# An antibody Fv interface with a transposase-like domain

## The target and its site

The target is a transposase-like Mu C-terminal domain-containing protein from an unclassified *Sulfuricurvum*. The site considered here spans strands, loops and a helical segment, and mixes hydrophobic side chains with polar and charged ones. The binder is an antibody Fv with a heavy chain (HC) and a light chain (LC), each numbered sequentially.

Target sequence: MSAVPSYSPIIREVVNGGVTFNNQRYEHEELHGYEGSDVKLDLEIDVDTEKECFRIYTMFDDEICVIEIGDVESIGELS

Starting Fv: VH: EVKLLESGPGLVQPSQTLSLTCTVSGFSLTDFGVSWVRQPPGKGLEWIAAIWLGGGKLYNSALKSRLSINRDTSKSQVFLKMNSLQTEDTAIYFCTRLTVGGTIQYWGPGTMVTVSS VL: DIQMTQSPPSLSASLGDKVTITCQASQDIYEGLAWYQQKPGKAPRQLIRYAVFNSLGTPSRFSGSGSGRDFSFSISNVASEDIASYYCLQWNDLYTFGAGTKLEIK

The two are predicted to dock like this:
Amino acid sequence: MSAVPSYSPIIREVVNGGVTFNNQRYEHEELHGYEGSDVKLDLEIDVDTEKECFRIYTMFDDEICVIEIGDVESIGELS
Amino acid sequence: EVKLLESGPGLVQPSQTLSLTCTVSGFSLTDFGVSWVRQPPGKGLEWIAAIWLGGGKLYNSALKSRLSINRDTSKSQVFLKMNSLQTEDTAIYFCTRLTVGGTIQYWGPGTMVTVSS
Amino acid sequence: DIQMTQSPPSLSASLGDKVTITCQASQDIYEGLAWYQQKPGKAPRQLIRYAVFNSLGTPSRFSGSGSGRDFSFSISNVASEDIASYYCLQWNDLYTFGAGTKLEIK
């Protein structure tokens, strides 16, 4: 008997060693081995520092890597 | 524990300049940005300005010519100035902390500013 | 500038209902949308960020969905403590709040 998931996962295709979420690109060396594959993204918030990360998984829920979310200036905001 | 506390003049007259201070504790201004949001009585929320953790500044386009946001990271303070006040600037002014990704997470209790002659 | 159209402006529900509030952006904002709860006389509280992720401490009966321009926020099993105004916020290009939805319990 399997449980029915409560939430739809966030799924993105790996392109050039990265994924795109919220019009921002997140790259990691471990993602190169999954080029062209779909991966799952889950948001994690560190309870002590409150910094945000994406934990990235295969479609079979094997962890691939963790990528920190950078500040808006560091990830592409230019005025 | 993250805290933000707004302080300001309460009552001001039209044409004067509003000066607000947000004093923060529980985090460093070099680690998280801060923004200002206002709410006129009985109305919705309006974002005003932000200052990023790296010091970059953003302003609401309609208000930009009247606004200045600054900070003193050593005093854990963020400052908002708004020139040429009018009665429609009457609102509760909230100081907020941004996440590193830029969304608004923590809010101060707000301070009421009444612009009246 | 990005406009946010939030619907409905007010909403009345019975305890235990599921309610849904929508926001539509004037242009693509990808997943740069959050939902806030504001109880009378209080500062807002963020419930959901990046359209779909519950913020720390948000009960699972609150949920968000959508991407791009069309977004939904739902409360399942509505309780009396859910009496509040709800706002969406886009932060893809500057910051824009929706006009708000006032939820009442009958």

Initially, the LC covers target I10, F21, L43 and I45 and the loop at N22, while the HC meets target E50 and the stretch from G70 to E73. Both chains reach target E52.

The structures are computed models, and every effect on binding is a prediction drawn from them. Each design is compared with its parent sequence, the highest-ranking one up to that point.

## The hydrophobic strands and the helical segment

LC F53L, in CDR-L2, ranks lower than the starting sequence and is not kept. The phenylalanine lies against target I10, F21, D42, L43 and F54, whereas the leucine design cannot be placed reliably. Leucine is also hydrophobic, but it may lack the breadth to cover this patch.

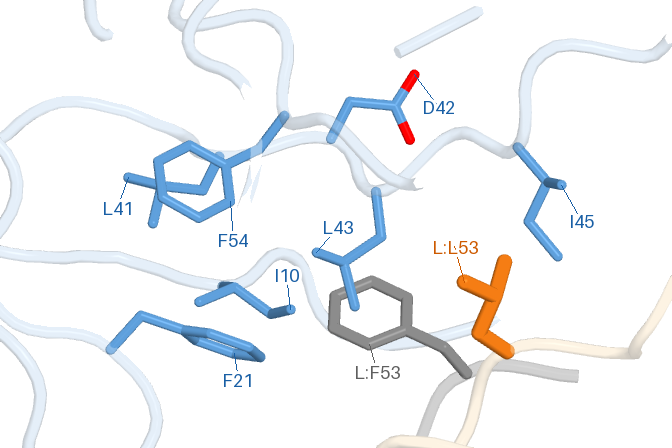
LC F53L near target I10, F21, L43 and F54, with the old side chain in gray, the new one in orange and target residues in blue. These views use one predicted model apiece and draw its polar contacts as dashes; a bond that most other predictions lack is treated as absent in the text.

HC W52Y, in CDR-H2, brings a large predicted gain and becomes the parent sequence. Tryptophan rests against target E73, while tyrosine contacts both V72 and E73. The smaller ring probably fits the helical segment better, enough to outweigh a lost contact between HC V100 and target G70.

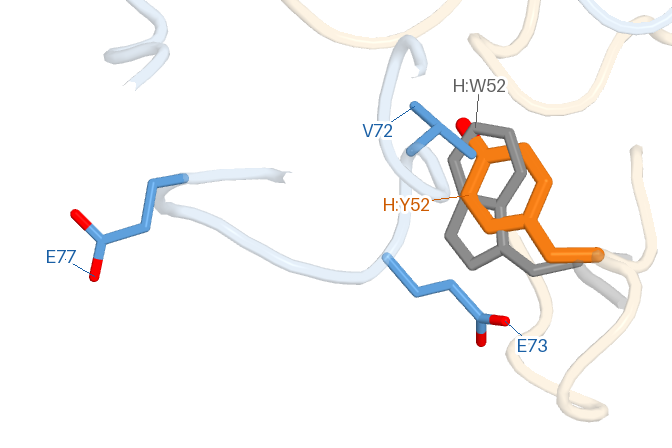
HC W52Y beside target V72, E73 and E77.

Combining HC G55I in CDR-H2 with LC F53Y is computed to be strongly unfavorable, and neither is retained. In the parent, the glycine only grazes target E73 and the phenylalanine occupies the hydrophobic patch. The new complex is too uncertain to show whether the branched side chain or the added hydroxyl is responsible.

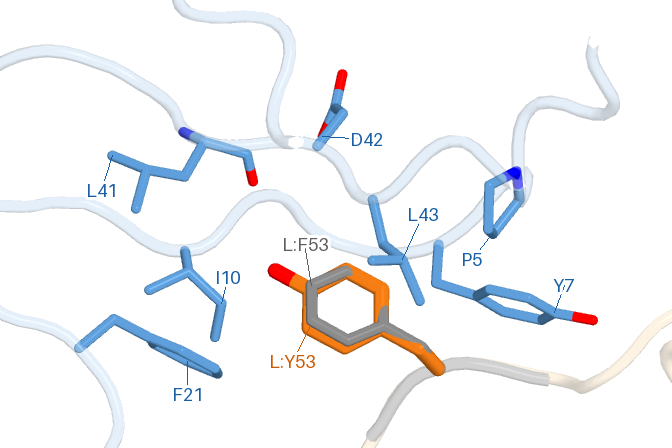
LC F53Y, laid onto the parent pose, among target Y7, I10, F21 and L43.

HC G54S, also in CDR-H2, leaves the ranking about the same, so the parent stands. A serine side-chain hydrogen bond to target E73 replaces one from the glycine backbone. Possibly offsetting any benefit, HC G56 loses its backbone bond to target E73, and HC L53 and HC Y106 lose their packing against target D71 and E50, respectively.

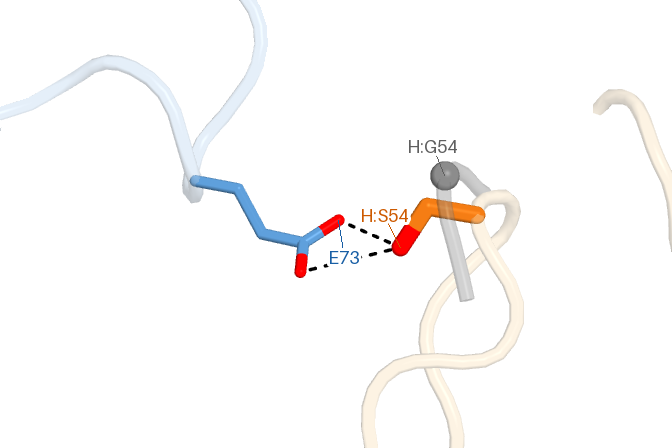
HC G54S next to target E73.

## CDR-H3 and the light-chain loops

A design carrying HC G102I in CDR-H3 and LC Y50L in CDR-L2 ranks far lower and is set aside. The glycine makes only marginal contact with target V72, while the tyrosine sits against target F21, N22 and I69. No dependable binding mode emerges, and either crowding in CDR-H3 or loss of the ring could account for that.

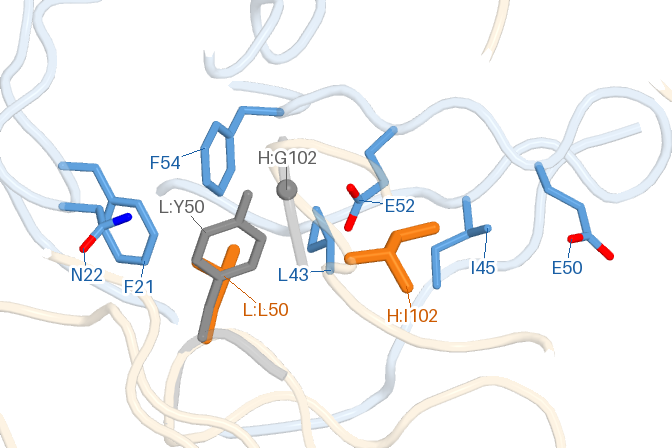
LC Y50L and HC G102I, superposed on the parent pose, with target F21, N22, E50 and E52.

LC G32D in CDR-L1, together with LC N54S in CDR-L2, is predicted to impair binding severely, and both are dropped. The glycine backbone normally hydrogen-bonds to target N22, and LC N54 just brushes target Y7. An aspartate could disturb the close backbone approach, but the new geometry is unresolved and the two effects cannot be separated.

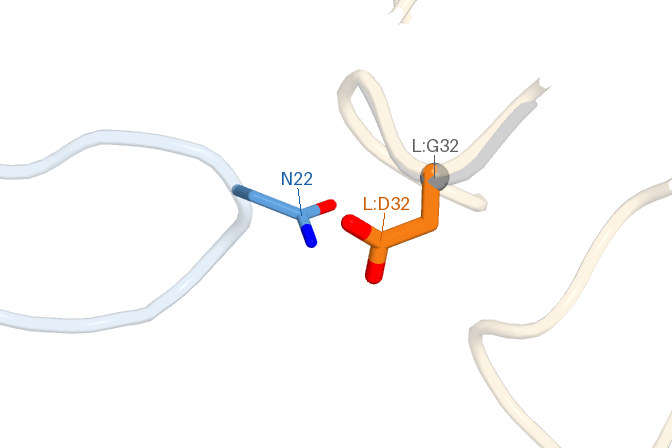
LC G32D, placed on the parent pose, beside target N22.

For HC G55H with LC Y30L in CDR-L1, the predicted effect is strongly negative, leaving the parent in place. The tyrosine lies against target N22 and N23, and HC G55 is at the fringe of target E73. A flat ring may suit the asparagine amides better than leucine, or CDR-H2 may need glycine's flexibility. Without a trustworthy model, both explanations remain open.

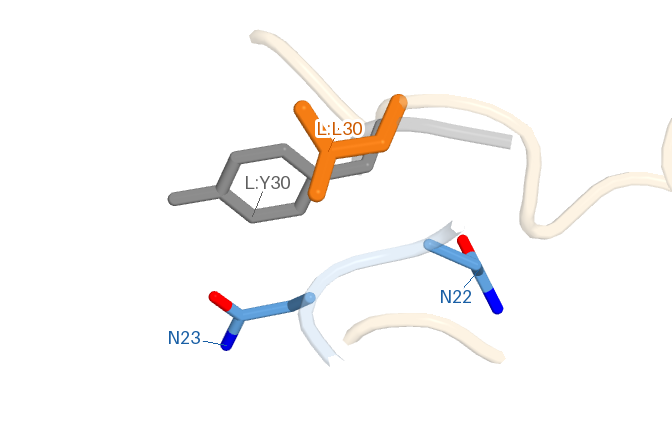
LC Y30L beside target N22 and N23.

Pairing HC G101M in CDR-H3 with LC Y50H gives a large predicted loss and is not carried forward. The glycine lightly touches target E52, I69, G70 and V72, so methionine may find little room. Histidine, meanwhile, offers a smaller, more polar ring to target F21 and I69. The resulting contacts cannot be assigned with confidence.

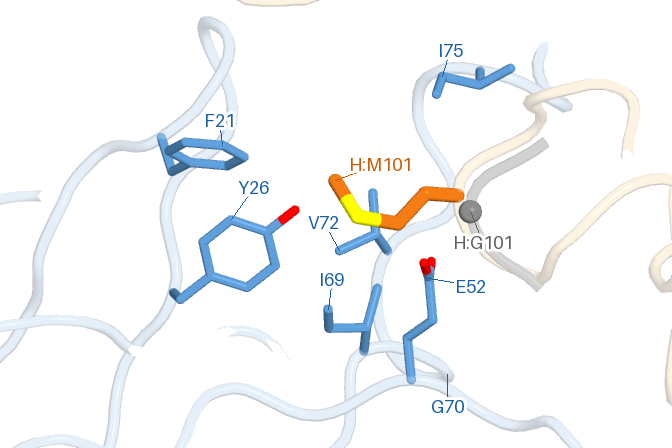
HC G101M amid target E52, I69, G70 and V72.

HC T99S and HC G101S, both in CDR-H3, are together computed to be roughly neutral, and the parent is retained. HC residue 99 skims target E52 before and after. HC S101 gains backbone and side-chain hydrogen bonds to that glutamate, but HC Y106 loses its hydrogen bond and packing with target E50. The design appears to trade one acidic partner for another.

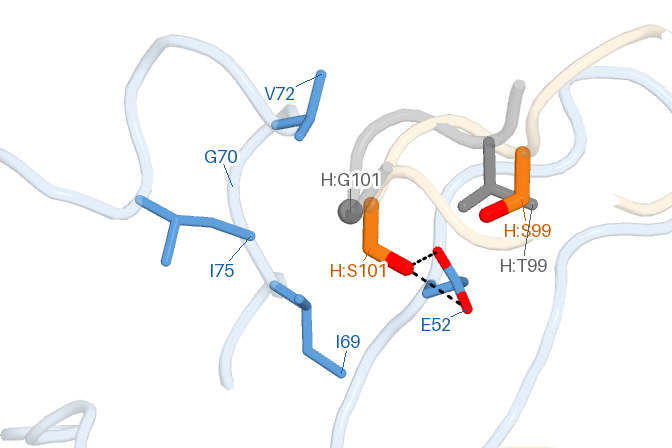
HC G101S and HC T99S with target E52, I69, G70 and V72.

HC G101F combined with LC V52L in CDR-L2 ranks far below the parent and is discarded. It puts a ring where glycine fits beside target I69 and G70, and enlarges the residue that contacts target I10. Crowding at either position is plausible, although the modeled complex is too doubtful to locate a clash.

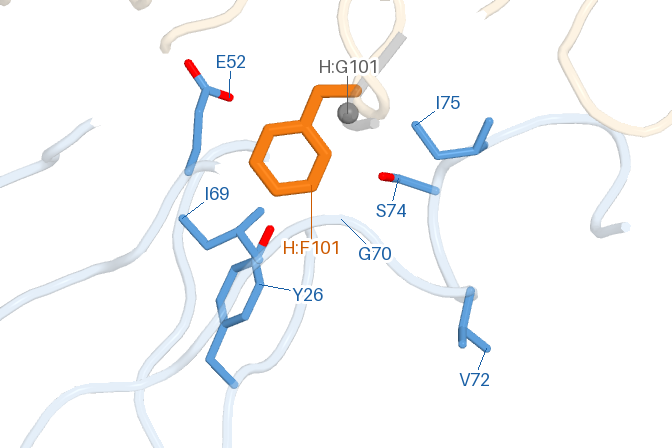
HC G101F near target Y26, E52, I69 and V72.

On its own, LC F53Y is predicted to impair binding greatly, so phenylalanine stays. Its contacts with target I10, F21, L43 and F54 give way to an ill-defined arrangement. This change alone could explain the earlier loss alongside HC G55I. Since leucine also ranks lower, the patch seems to prefer an aromatic ring without a polar tip.

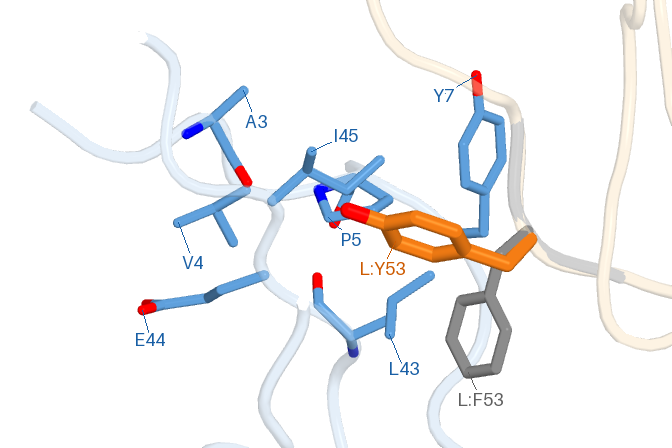
LC F53Y, overlaid on the parent pose, near target P5, Y7, L43 and I45.

A large predicted loss follows LC Y50D, which is not adopted. The ring that covers target F21, N22 and I69 is gone, and the Fv has no convincing placement. A short carboxylate is probably a poor match for nonpolar surface, particularly with target E52 nearby.

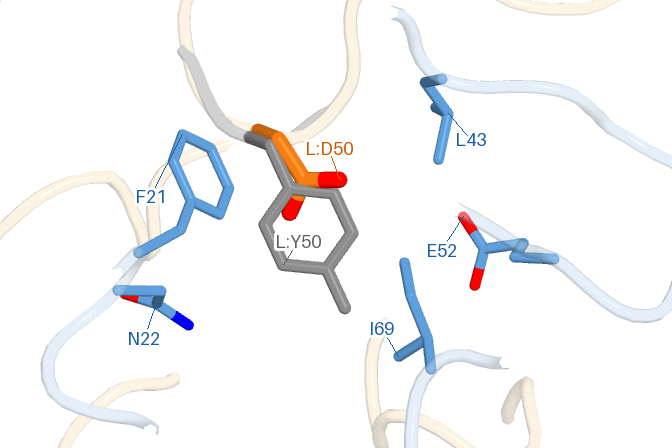
LC Y50D, set onto the parent pose, with target F21, N22, E52 and I69.

## The acidic residues and their neighbors

HC L53R with HC G54S, both in CDR-H2, ranks far higher and becomes the parent sequence. Where leucine simply rests against target D71, arginine forms a salt bridge, and serine again hydrogen-bonds to target E73. Elsewhere, LC R49 gains contact with target I45, while the HC G56 bond to target E73 and the LC F53 contact with target F21 disappear.

Because HC G54S alone is neutral in the same parent, the gain most likely comes from matching an acidic residue with a positive charge. Arginine is not tested alone, however, so serine may contribute in combination.

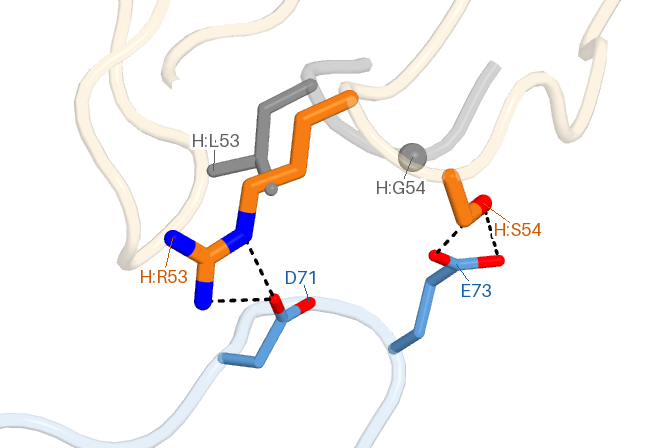
HC L53R and HC G54S beside target D71 and E73.

The framework change LC R49N is computed to be highly unfavorable and is not kept. Arginine forms a salt bridge with target E52 and also lies along target L43 and I45. Asparagine offers only a hydrogen bond to the glutamate, the Fv shifts, and LC L56 loses contact with target I45 and V47. A short neutral amide apparently cannot replace arginine's reach and charge.

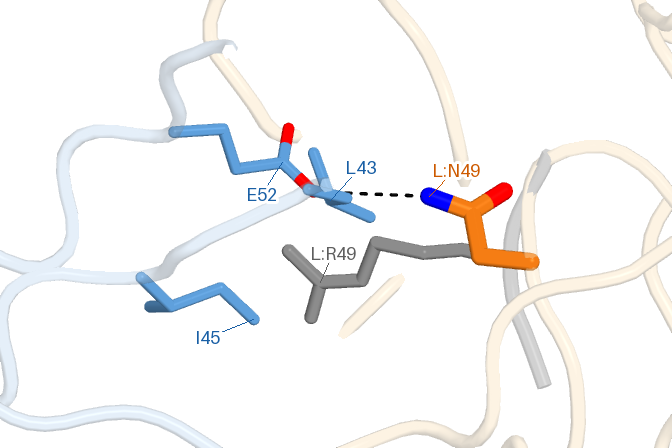
LC R49N with target L43, I45 and E52.

The predicted effect of HC G101R plus LC E31V in CDR-L1 is strongly negative, and the parent is unchanged. LC E31 makes a salt bridge with target R12, contacts target F21 and hydrogen-bonds with target N22. Valine cannot supply the polar side-chain interactions, and arginine may be too large for the glycine's place despite nearby target E52. No reliable structure is available to apportion the loss.

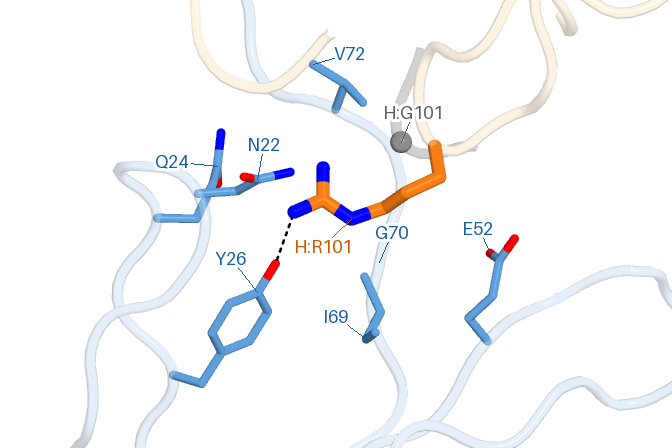
HC G101R among target Y26, E52, I69 and V72.

LC Y50N ranks far lower, so tyrosine remains. Its packing against target F21, N22 and I69 is replaced by no clearly defined interface. Since neutral asparagine fares poorly as well as aspartate, charge repulsion alone is an unlikely explanation, and the missing aromatic surface is the more plausible common cause.

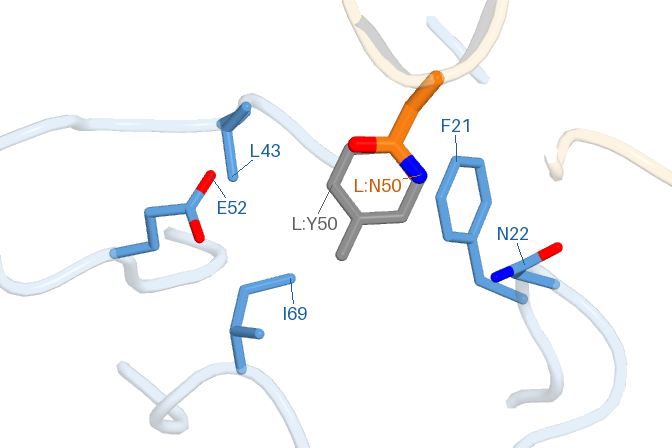
LC Y50N, mapped onto the parent pose, near target F21, N22 and I69.

LC R49I produces a large predicted loss and is not retained. Isoleucine lacks the salt bridge and scarcely reaches target L43 and E52. LC L56 again loses target I45 and V47, while HC F32 replaces HC Y106 in packing against target E50. Taken with the asparagine design, this suggests that neither polarity nor hydrophobicity is enough in a shorter side chain.

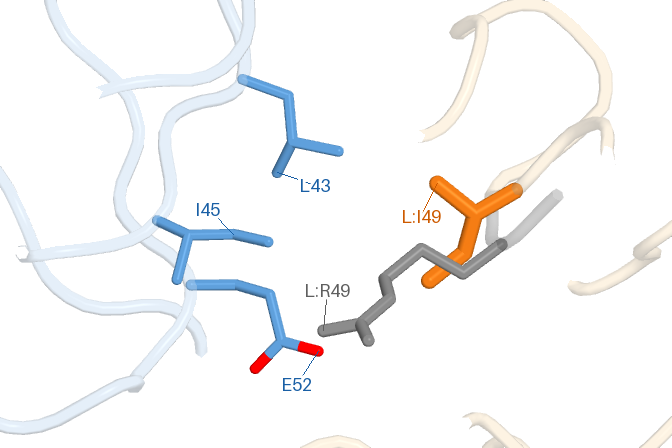
LC R49I with target L43, I45 and E52.

## The complete interface

The best design carries HC W52Y, HC L53R and HC G54S with an unchanged LC. It ranks far higher than the starting sequence, and its interface is modeled with confidence.

Final Fv: VH: EVKLLESGPGLVQPSQTLSLTCTVSGFSLTDFGVSWVRQPPGKGLEWIAAIYRSGGKLYNSALKSRLSINRDTSKSQVFLKMNSLQTEDTAIYFCTRLTVGGTIQYWGPGTMVTVSS VL: DIQMTQSPPSLSASLGDKVTITCQASQDIYEGLAWYQQKPGKAPRQLIRYAVFNSLGTPSRFSGSGSGRDFSFSISNVASEDIASYYCLQWNDLYTFGAGTKLEIK

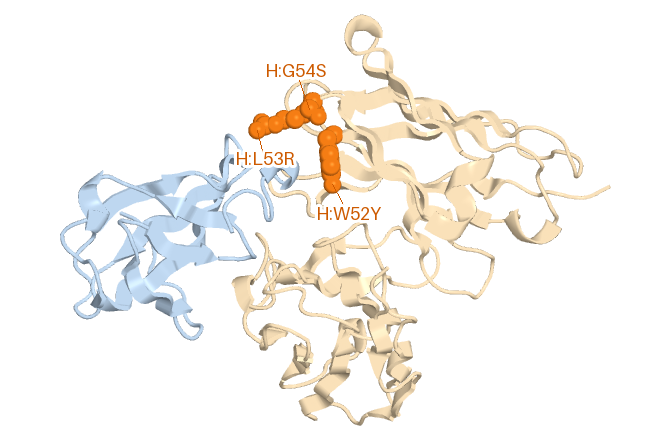
The final complex, with the target in pale blue, the binder in pale orange and the side chains that differ from the start as orange spheres.

On the HC side, the predictions favor tyrosine at HC 52 against target V72 and E73, and arginine at HC 53 opposite target D71. Serine at HC 54 is compatible but shows no benefit alone. Charge pairing continues across the site, with HC R97 meeting target E50, LC R49 meeting target E52 and LC E31 meeting target R12. Of these three, only LC R49 is tested in isolation.

On the LC side, the predictions favor that long, positive side chain at position 49, tyrosine at position 50 over target F21, N22 and I69, and phenylalanine at position 53 on the hydrophobic strands. They argue against shortening any of these or adding a hydroxyl to LC F53.

Bulky replacements for HC G55, G101 and G102, and changes to LC Y30, E31 and G32 around target N22, also appear risky, although that evidence comes entirely from paired changes. Overall, the predictions favor a binder that keeps its close-approaching loop residues small, covers the target's nonpolar surface with well-fitted aromatic rings and meets its carboxylates with arginine.